# Antibody substitutions at a helical site on a TldD/PmbA family protein

The target was a TldD/PmbA family protein from Hyphomicrobiales, possibly just one domain of it. Its site comprised two helical stretches and the adjoining loops.

Target sequence: MDADRIVALVTAAGIELTDRRRSAKGDGWSLSFSNGTTVEVGDDGSARIAGKGARAVATLLDLPAASRGT

Starting antibody Fv: VH: EVQLQQSGPGLVKPSQTLSLTCAISGDSSSSIVSKWNWIRQSPSRGLEWLGRTLSKSSLVNDYAVSVKSRITINPDTSKNQFSLQLNSVTPEDTAVYYCARKQIPLDSDDTISGLDVWGQGTMVTVSS VL: QAVVTQPASVSGSPGQSITISCTGTSSDVRYINYISWYQQHPGKAPKLIIYEDSKRPSGISYRFSGSKSGNTASLTISGLQAEDEANYYCSSSGPGISFGGGTKVTVL

Nothing described here was made or assayed: every structure and binding effect was computed. Numbering runs sequentially along each chain. Antibody residues are marked VH or VL, and unmarked residues belong to the target.

Ala8, Leu9, Ala12, Ala13, Ala56 and Leu60 offered a nonpolar surface, with charges at Arg5, Arg55 and Asp62. Initially, CDR-H2 lay against the first helix, CDR-H3 against the second, and CDR-L1 against Pro64. Each variant was built on and compared with the reference, the best design up to that point.

## 1. VH Leu54

The first variant had aspartate in place of VH Leu54 and was predicted to bind more loosely than the reference. This CDR-H2 leucine had packed against Ala12 and Ala13. The variant could not be placed reliably, but a carboxylate would plausibly be a poor partner for those methyl groups.

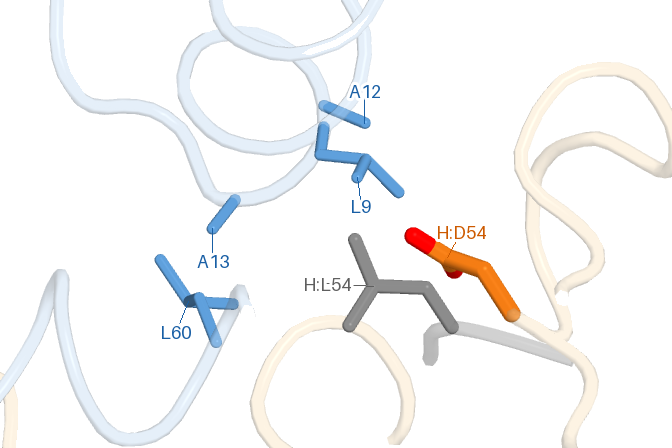
Aspartate in place of VH Leu54 near Leu9, Ala12, Ala13 and Leu60, with the old side chain gray, the new one orange and the target blue. Only one of the repeated predictions is pictured each time, with dashes for its possible hydrogen bonds; the text follows the consensus of the predictions, so the two can differ.

## 2. VH Asn61

Histidine in place of VH Asn61 was examined next, and it diminished predicted binding. The asparagine, in CDR-H2, had only grazed Arg5. With no dependable model of the new complex, that faint contact left the loss unexplained.

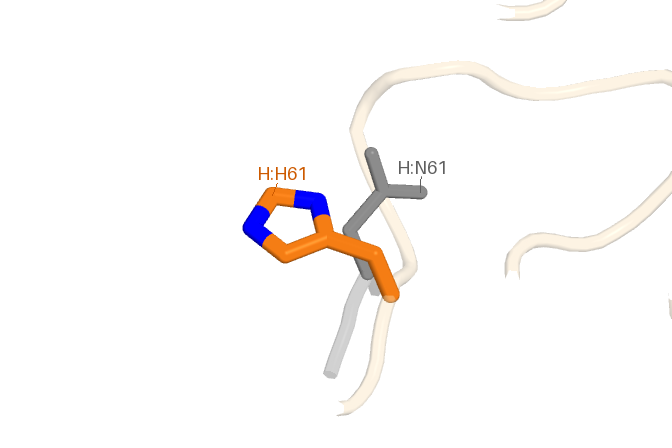
Histidine in place of VH Asn61, with no target residue close enough to draw.

## 3. VL Tyr34

Phenylalanine in place of VL Tyr34 was expected to leave the complex about as stable as before. The CDR-L1 tyrosine had rested on Pro64, whereas phenylalanine only brushed Thr59 and Ala65. The hydroxyl seemed dispensable in this setting, and the reference was kept.

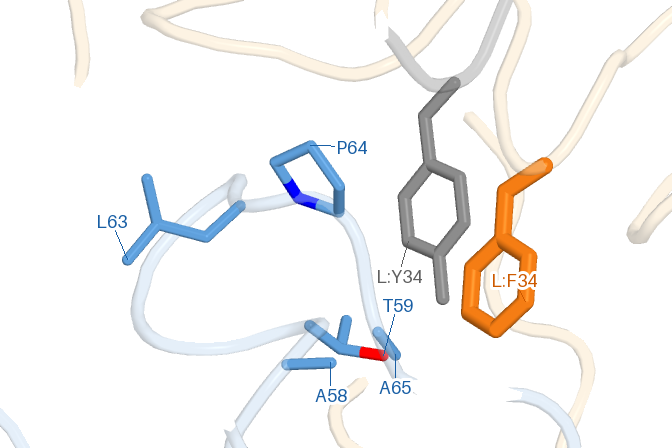
Phenylalanine in place of VL Tyr34, near Thr59, Pro64 and Ala65.

## 4. VH Thr111

For glutamine in place of VH Thr111, the forecast was better binding. Threonine, in CDR-H3, had hydrogen-bonded to Arg55 through its backbone. Glutamine packed against Arg55, Ala56 and Thr59 and hydrogen-bonded to Thr59, suggesting that its length and amide tip suited this helix.

The pose also shifted: VH Lys102 took over from VH Lys35 in bonding to the Thr59 backbone, and VH Pro105 left Arg55 and Ala56. This variant became the reference.

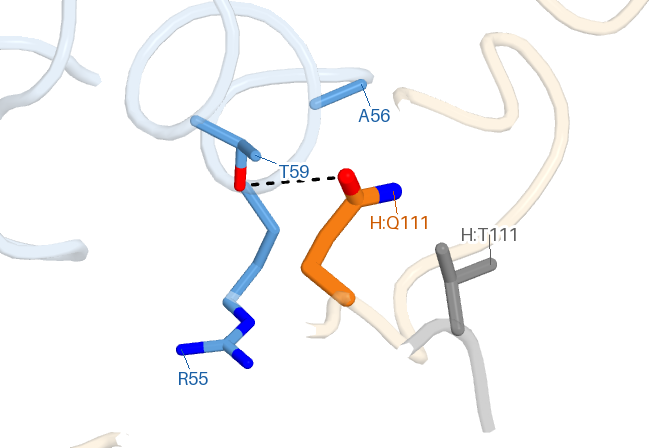
Glutamine in place of VH Thr111 beside Arg55, Ala56 and Thr59, with the old binder laid onto the new pose.

## 5. VH Ile32

Once threonine stood in place of VH Ile32, predicted affinity fell sharply. The isoleucine had no persistent target contact, and the variant had no trustworthy pose, so contacts offered no explanation. Perhaps the isoleucine supported the shape of CDR-H1.

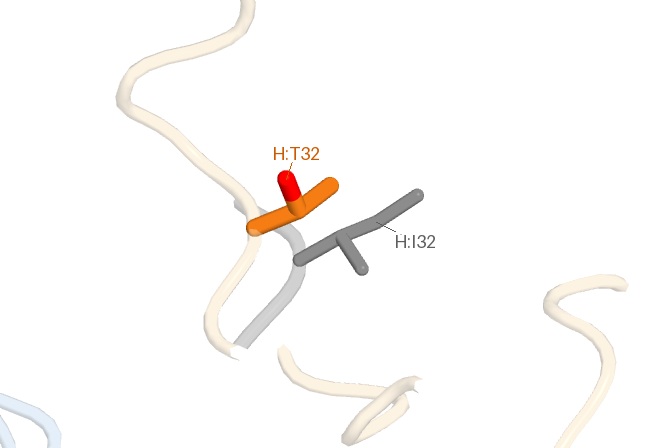
Threonine in place of VH Ile32, with no target residue within drawing range.

## 6. VH Gln111 and VL Tyr34

This variant combined isoleucine in place of VH Gln111 with valine in place of VL Tyr34, and was modelled as a looser binder. Isoleucine made only a backbone hydrogen bond to Arg55, giving up glutamine's packing and its bond to Thr59. Valine still packed on Pro64 but lacked the hydrogen bond to the Ala65 backbone that tyrosine made in this reference. Either substitution, or both, could have been responsible.

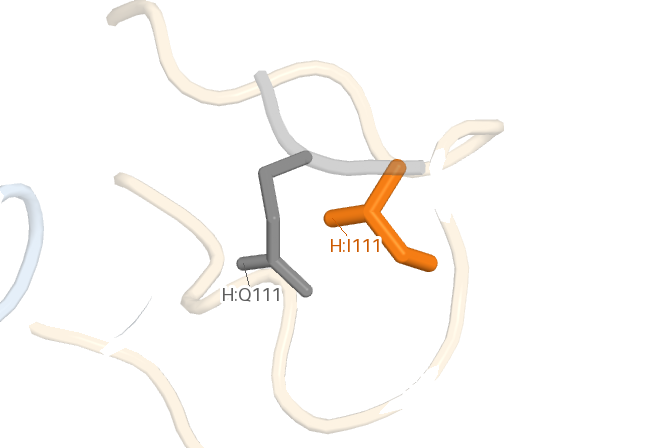
Isoleucine in place of VH Gln111, with the old binder laid onto the new pose and no target residue near enough to draw.

## 7. VH Asp109

Here alanine was put in place of VH Asp109, and computed binding was reduced. Both residues hydrogen-bonded to Arg55 through the CDR-H3 backbone, but the surroundings changed. VH Pro105 settled against the helix, VH Gln111 lost its packing on Arg55 and Ala56, and VH Lys102 lost its bond to Thr59. The aspartate may have helped hold the loop in a favorable arrangement.

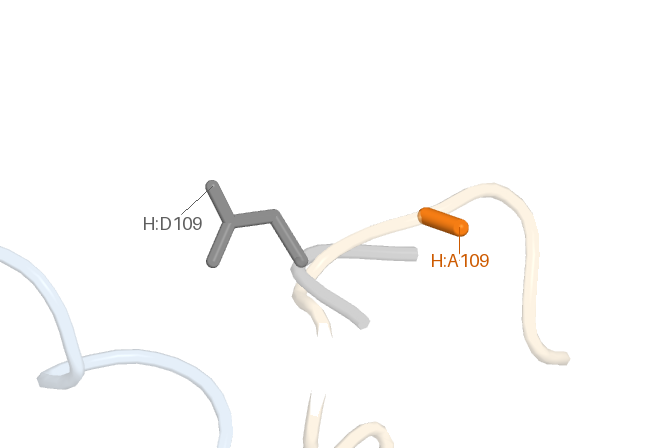
Alanine in place of VH Asp109, with the old binder laid onto the new pose and no target residue close enough to show.

## 8. VH Lys35

Threonine in place of VH Lys35 was expected to weaken the complex greatly. This CDR-H1 lysine had packed on Leu60, hydrogen-bonded to its backbone and formed a salt bridge with Asp62. No reliable pose emerged, but threonine was probably too short to reach that end of the helix.

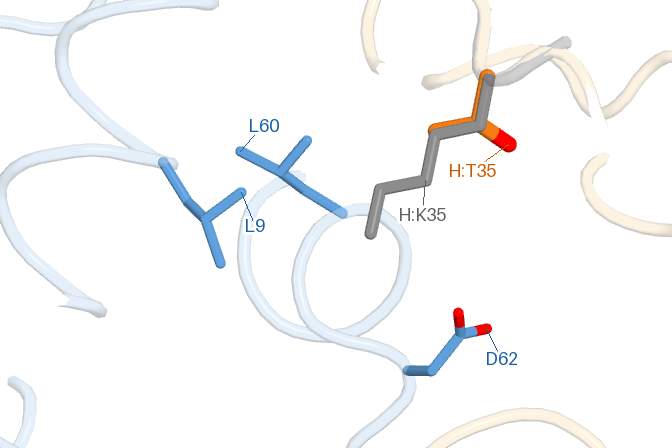
Threonine in place of VH Lys35, near Leu9, Leu60 and Asp62.

## 9. VH Leu54

With alanine in place of VH Leu54, much worse binding was predicted. The variant could not be docked with confidence. Alanine is nonpolar, so avoiding charge was apparently not enough: covering the small side chains of Ala12 and Ala13 seemed to need leucine's bulk.

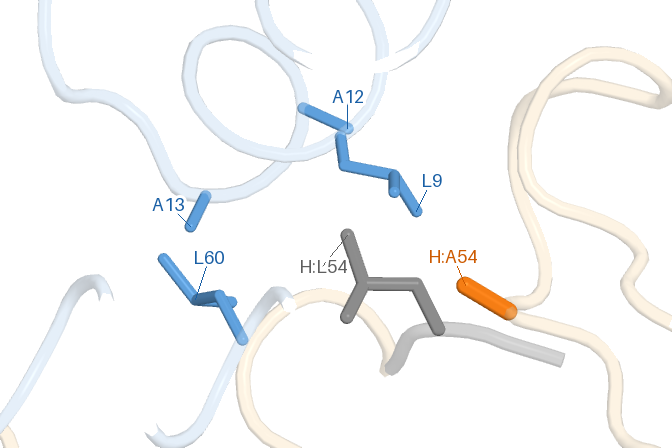
Alanine in place of VH Leu54, facing Leu9, Ala12, Ala13 and Leu60.

## 10. VH Leu54 and VL Asn33

Once the sequence carried threonine in place of VH Leu54 and methionine in place of VL Asn33, computed affinity was far lower. The original residues had packed on the Ala12–Ala13 patch and Pro64, respectively, and the variant's pose was uncertain. Losing the leucine fitted the earlier results, but methionine's share could not be separated.

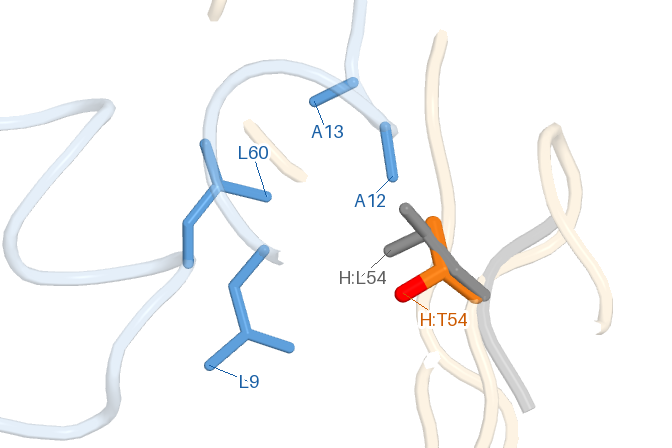
Threonine in place of VH Leu54, near Leu9, Ala12, Ala13 and Leu60.

## 11. VL Glu52

The variant with tyrosine in place of VL Glu52 was predicted to be a much looser binder. The glutamate, in CDR-L2, had formed a salt bridge with Arg55. No convincing pose was found, but a bulky neutral ring presumably could not replace a well-placed carboxylate.

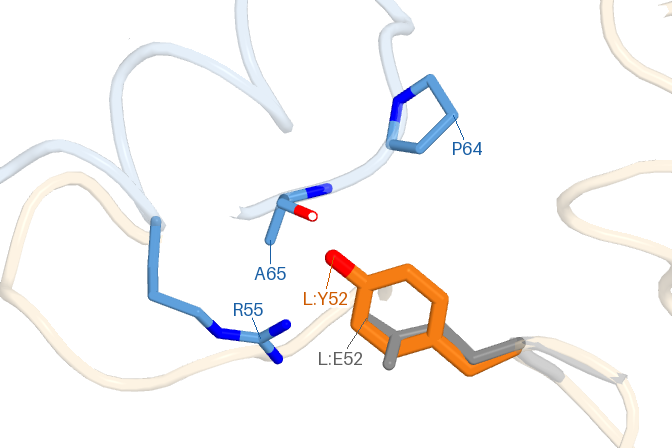
Tyrosine in place of VL Glu52 near Arg55, Pro64 and Ala65, with the variant laid onto the earlier design's pose.

## 12. VH Lys35

Glycine in place of VH Lys35 came next, and it severely diminished modelled binding. Again the pose was unresolved. Glycine had no side chain to extend toward Leu60 or Asp62, and its flexibility may have added to the cost.

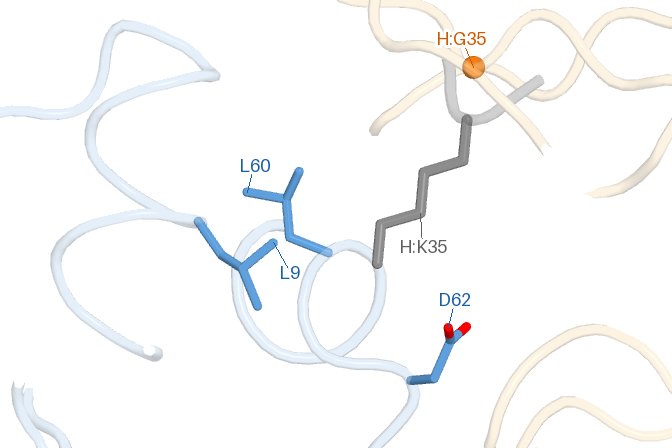
Glycine in place of VH Lys35, near Leu9, Leu60 and Asp62.

## 13. VH Ser113

Aspartate in place of VH Ser113 was expected to strengthen the complex. The CDR-H3 serine had made no lasting contact, whereas aspartate packed against Thr59. However, it also sat near the like charge of Asp62, and VH Leu54 lost contact with Ala13. The added packing may have outweighed these costs, though the contacts explained the gain only partly. This variant became the reference.

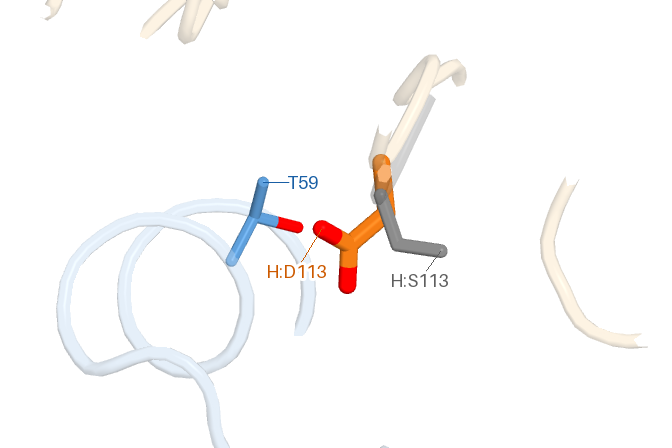
Aspartate in place of VH Ser113, beside Thr59.

## 14. VL Ile32

For tyrosine in place of VL Ile32, the prediction was essentially no change. Isoleucine had made no steady contact from CDR-L1. Tyrosine skimmed Pro64 and Ala65, while VL Asn33 lost its packing on Pro64, perhaps an even trade. The reference stayed as it was.

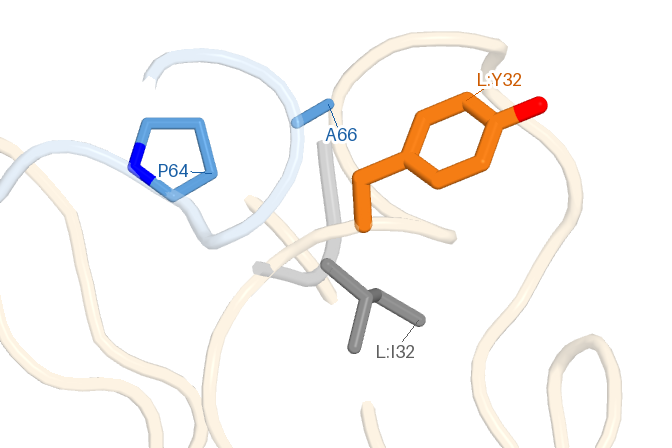
Tyrosine in place of VL Ile32 near Pro64 and Ala66, with the old binder laid onto the new pose.

## 15. VL Glu52

Once aspartate stood in place of VL Glu52, predicted affinity was lower. The salt bridge to Arg55 survived, but VH Ile104 no longer packed on Thr59. A carboxylate one methylene shorter may have kept the bridge at the expense of the fit nearby.

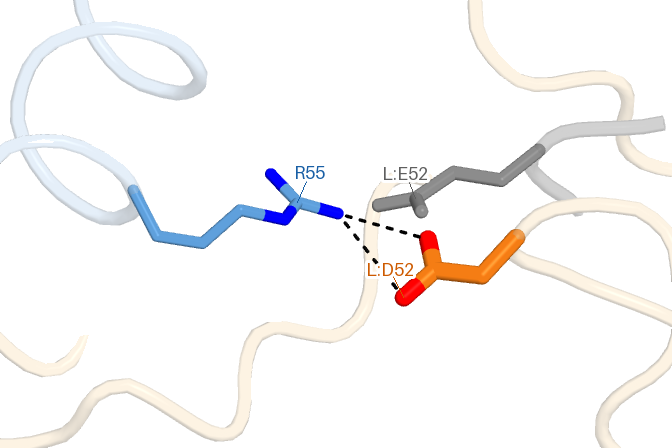
Aspartate in place of VL Glu52, beside Arg55.

## 16. VH Lys35 and VL Ile32

This variant paired tyrosine in place of VH Lys35 with tyrosine in place of VL Ile32, and was modelled as a tighter binder. VH Tyr35 kept the packing and backbone hydrogen bond to Leu60 while giving up the Asp62 salt bridge. VH Leu54 gained packing on Ala13 and Leu60, VH Ile104 left Thr59, and VL Tyr32 only grazed Pro64.

The VL substitution alone had been neutral on the same reference, so VH Tyr35 probably supplied the gain, although cooperation remained possible. Reach and hydrogen bonding seemed to matter more there than charge. Both substitutions entered the reference.

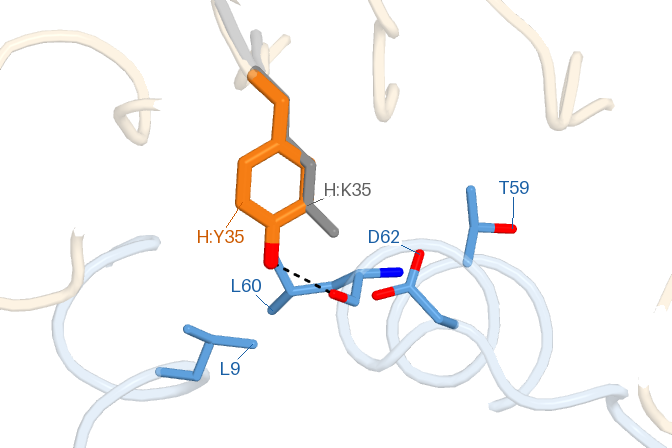
Tyrosine in place of VH Lys35, near Leu9, Thr59, Leu60 and Asp62.

## 17. VH Leu54

Here lysine was examined in place of VH Leu54, and predicted binding dropped steeply. The leucine had by then covered Ala12, Ala13 and Leu60. The variant gave no credible pose; lysine had ample length but would probably have brought a charge into that nonpolar patch.

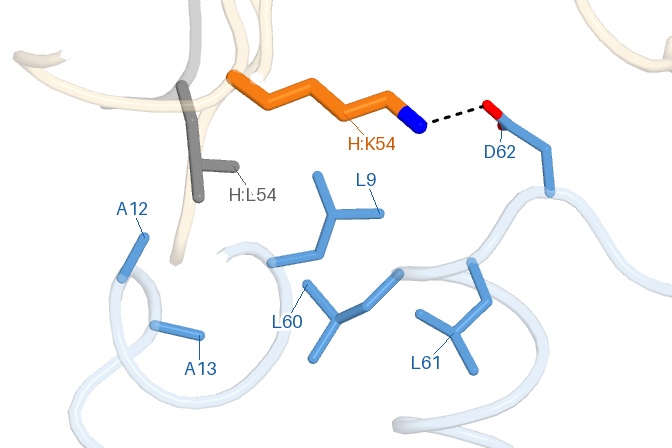
Lysine in place of VH Leu54, near Leu9, Ala12, Ala13, Leu60 and Asp62.

## 18. VH Gln111

Serine in place of VH Gln111 was expected to weaken the complex. Serine packed on Thr59 and made a backbone hydrogen bond to Arg55, but lost glutamine's packing on Arg55 and Ala56 and its hydrogen bond to Thr59. A short polar side chain apparently could not span the same surface.

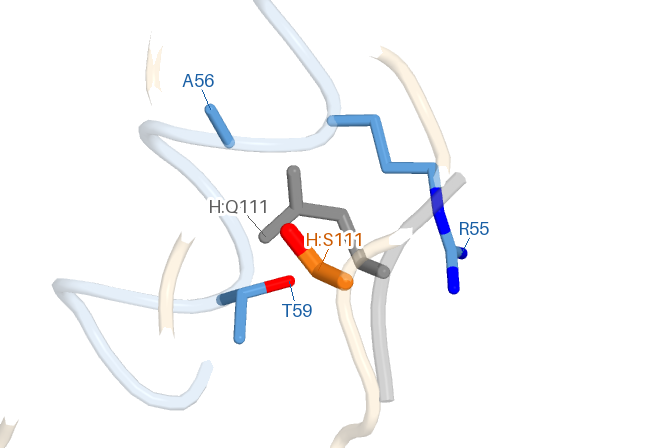
Serine in place of VH Gln111, beside Arg55, Ala56 and Thr59.

## What the target wanted from a binder

The best design was variant 16, carrying VH Tyr35, VH Gln111, VH Asp113 and VL Tyr32. It had a confidently modelled interface and was predicted to bind far better than the starting antibody.

Final sequence: VH: EVQLQQSGPGLVKPSQTLSLTCAISGDSSSSIVSYWNWIRQSPSRGLEWLGRTLSKSSLVNDYAVSVKSRITINPDTSKNQFSLQLNSVTPEDTAVYYCARKQIPLDSDDQIDGLDVWGQGTMVTVSS VL: QAVVTQPASVSGSPGQSITISCTGTSSDVRYYNYISWYQQHPGKAPKLIIYEDSKRPSGISYRFSGSKSGNTASLTISGLQAEDEANYYCSSSGPGISFGGGTKVTVL

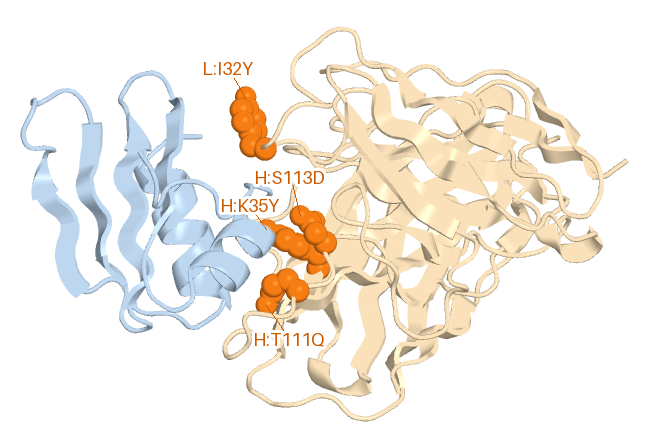
The final complex, with the target pale blue, the binder pale orange and side chains differing from the start as orange spheres.

The predictions favored nonpolar bulk over Ala12, Ala13 and Leu60, supplied by VH Leu54, beside a long hydrogen-bonding residue at VH 35, where tyrosine did best. Along the second helix, they favored glutamine at VH 111 across Arg55, Ala56 and Thr59, aspartates at VH 109 and 113, and glutamate at VL 52 to pair with Arg55.

Other contacts went untested by substitution: VH Val33, VH Val60 and VH Ile104 packed on the helices, VH Arg52 and VH Lys102 paired with target Asp62, and VH Asp62 paired with Arg5.

The predictions argued against small or charged residues at VH 54, short ones at VH 35 or 111, and shortening or neutralizing VL Glu52. Aromatic substitutions near Pro64 made little difference. They also favored keeping VH Ile32 and VH Asn61, since having little target contact did not make a residue safe to replace.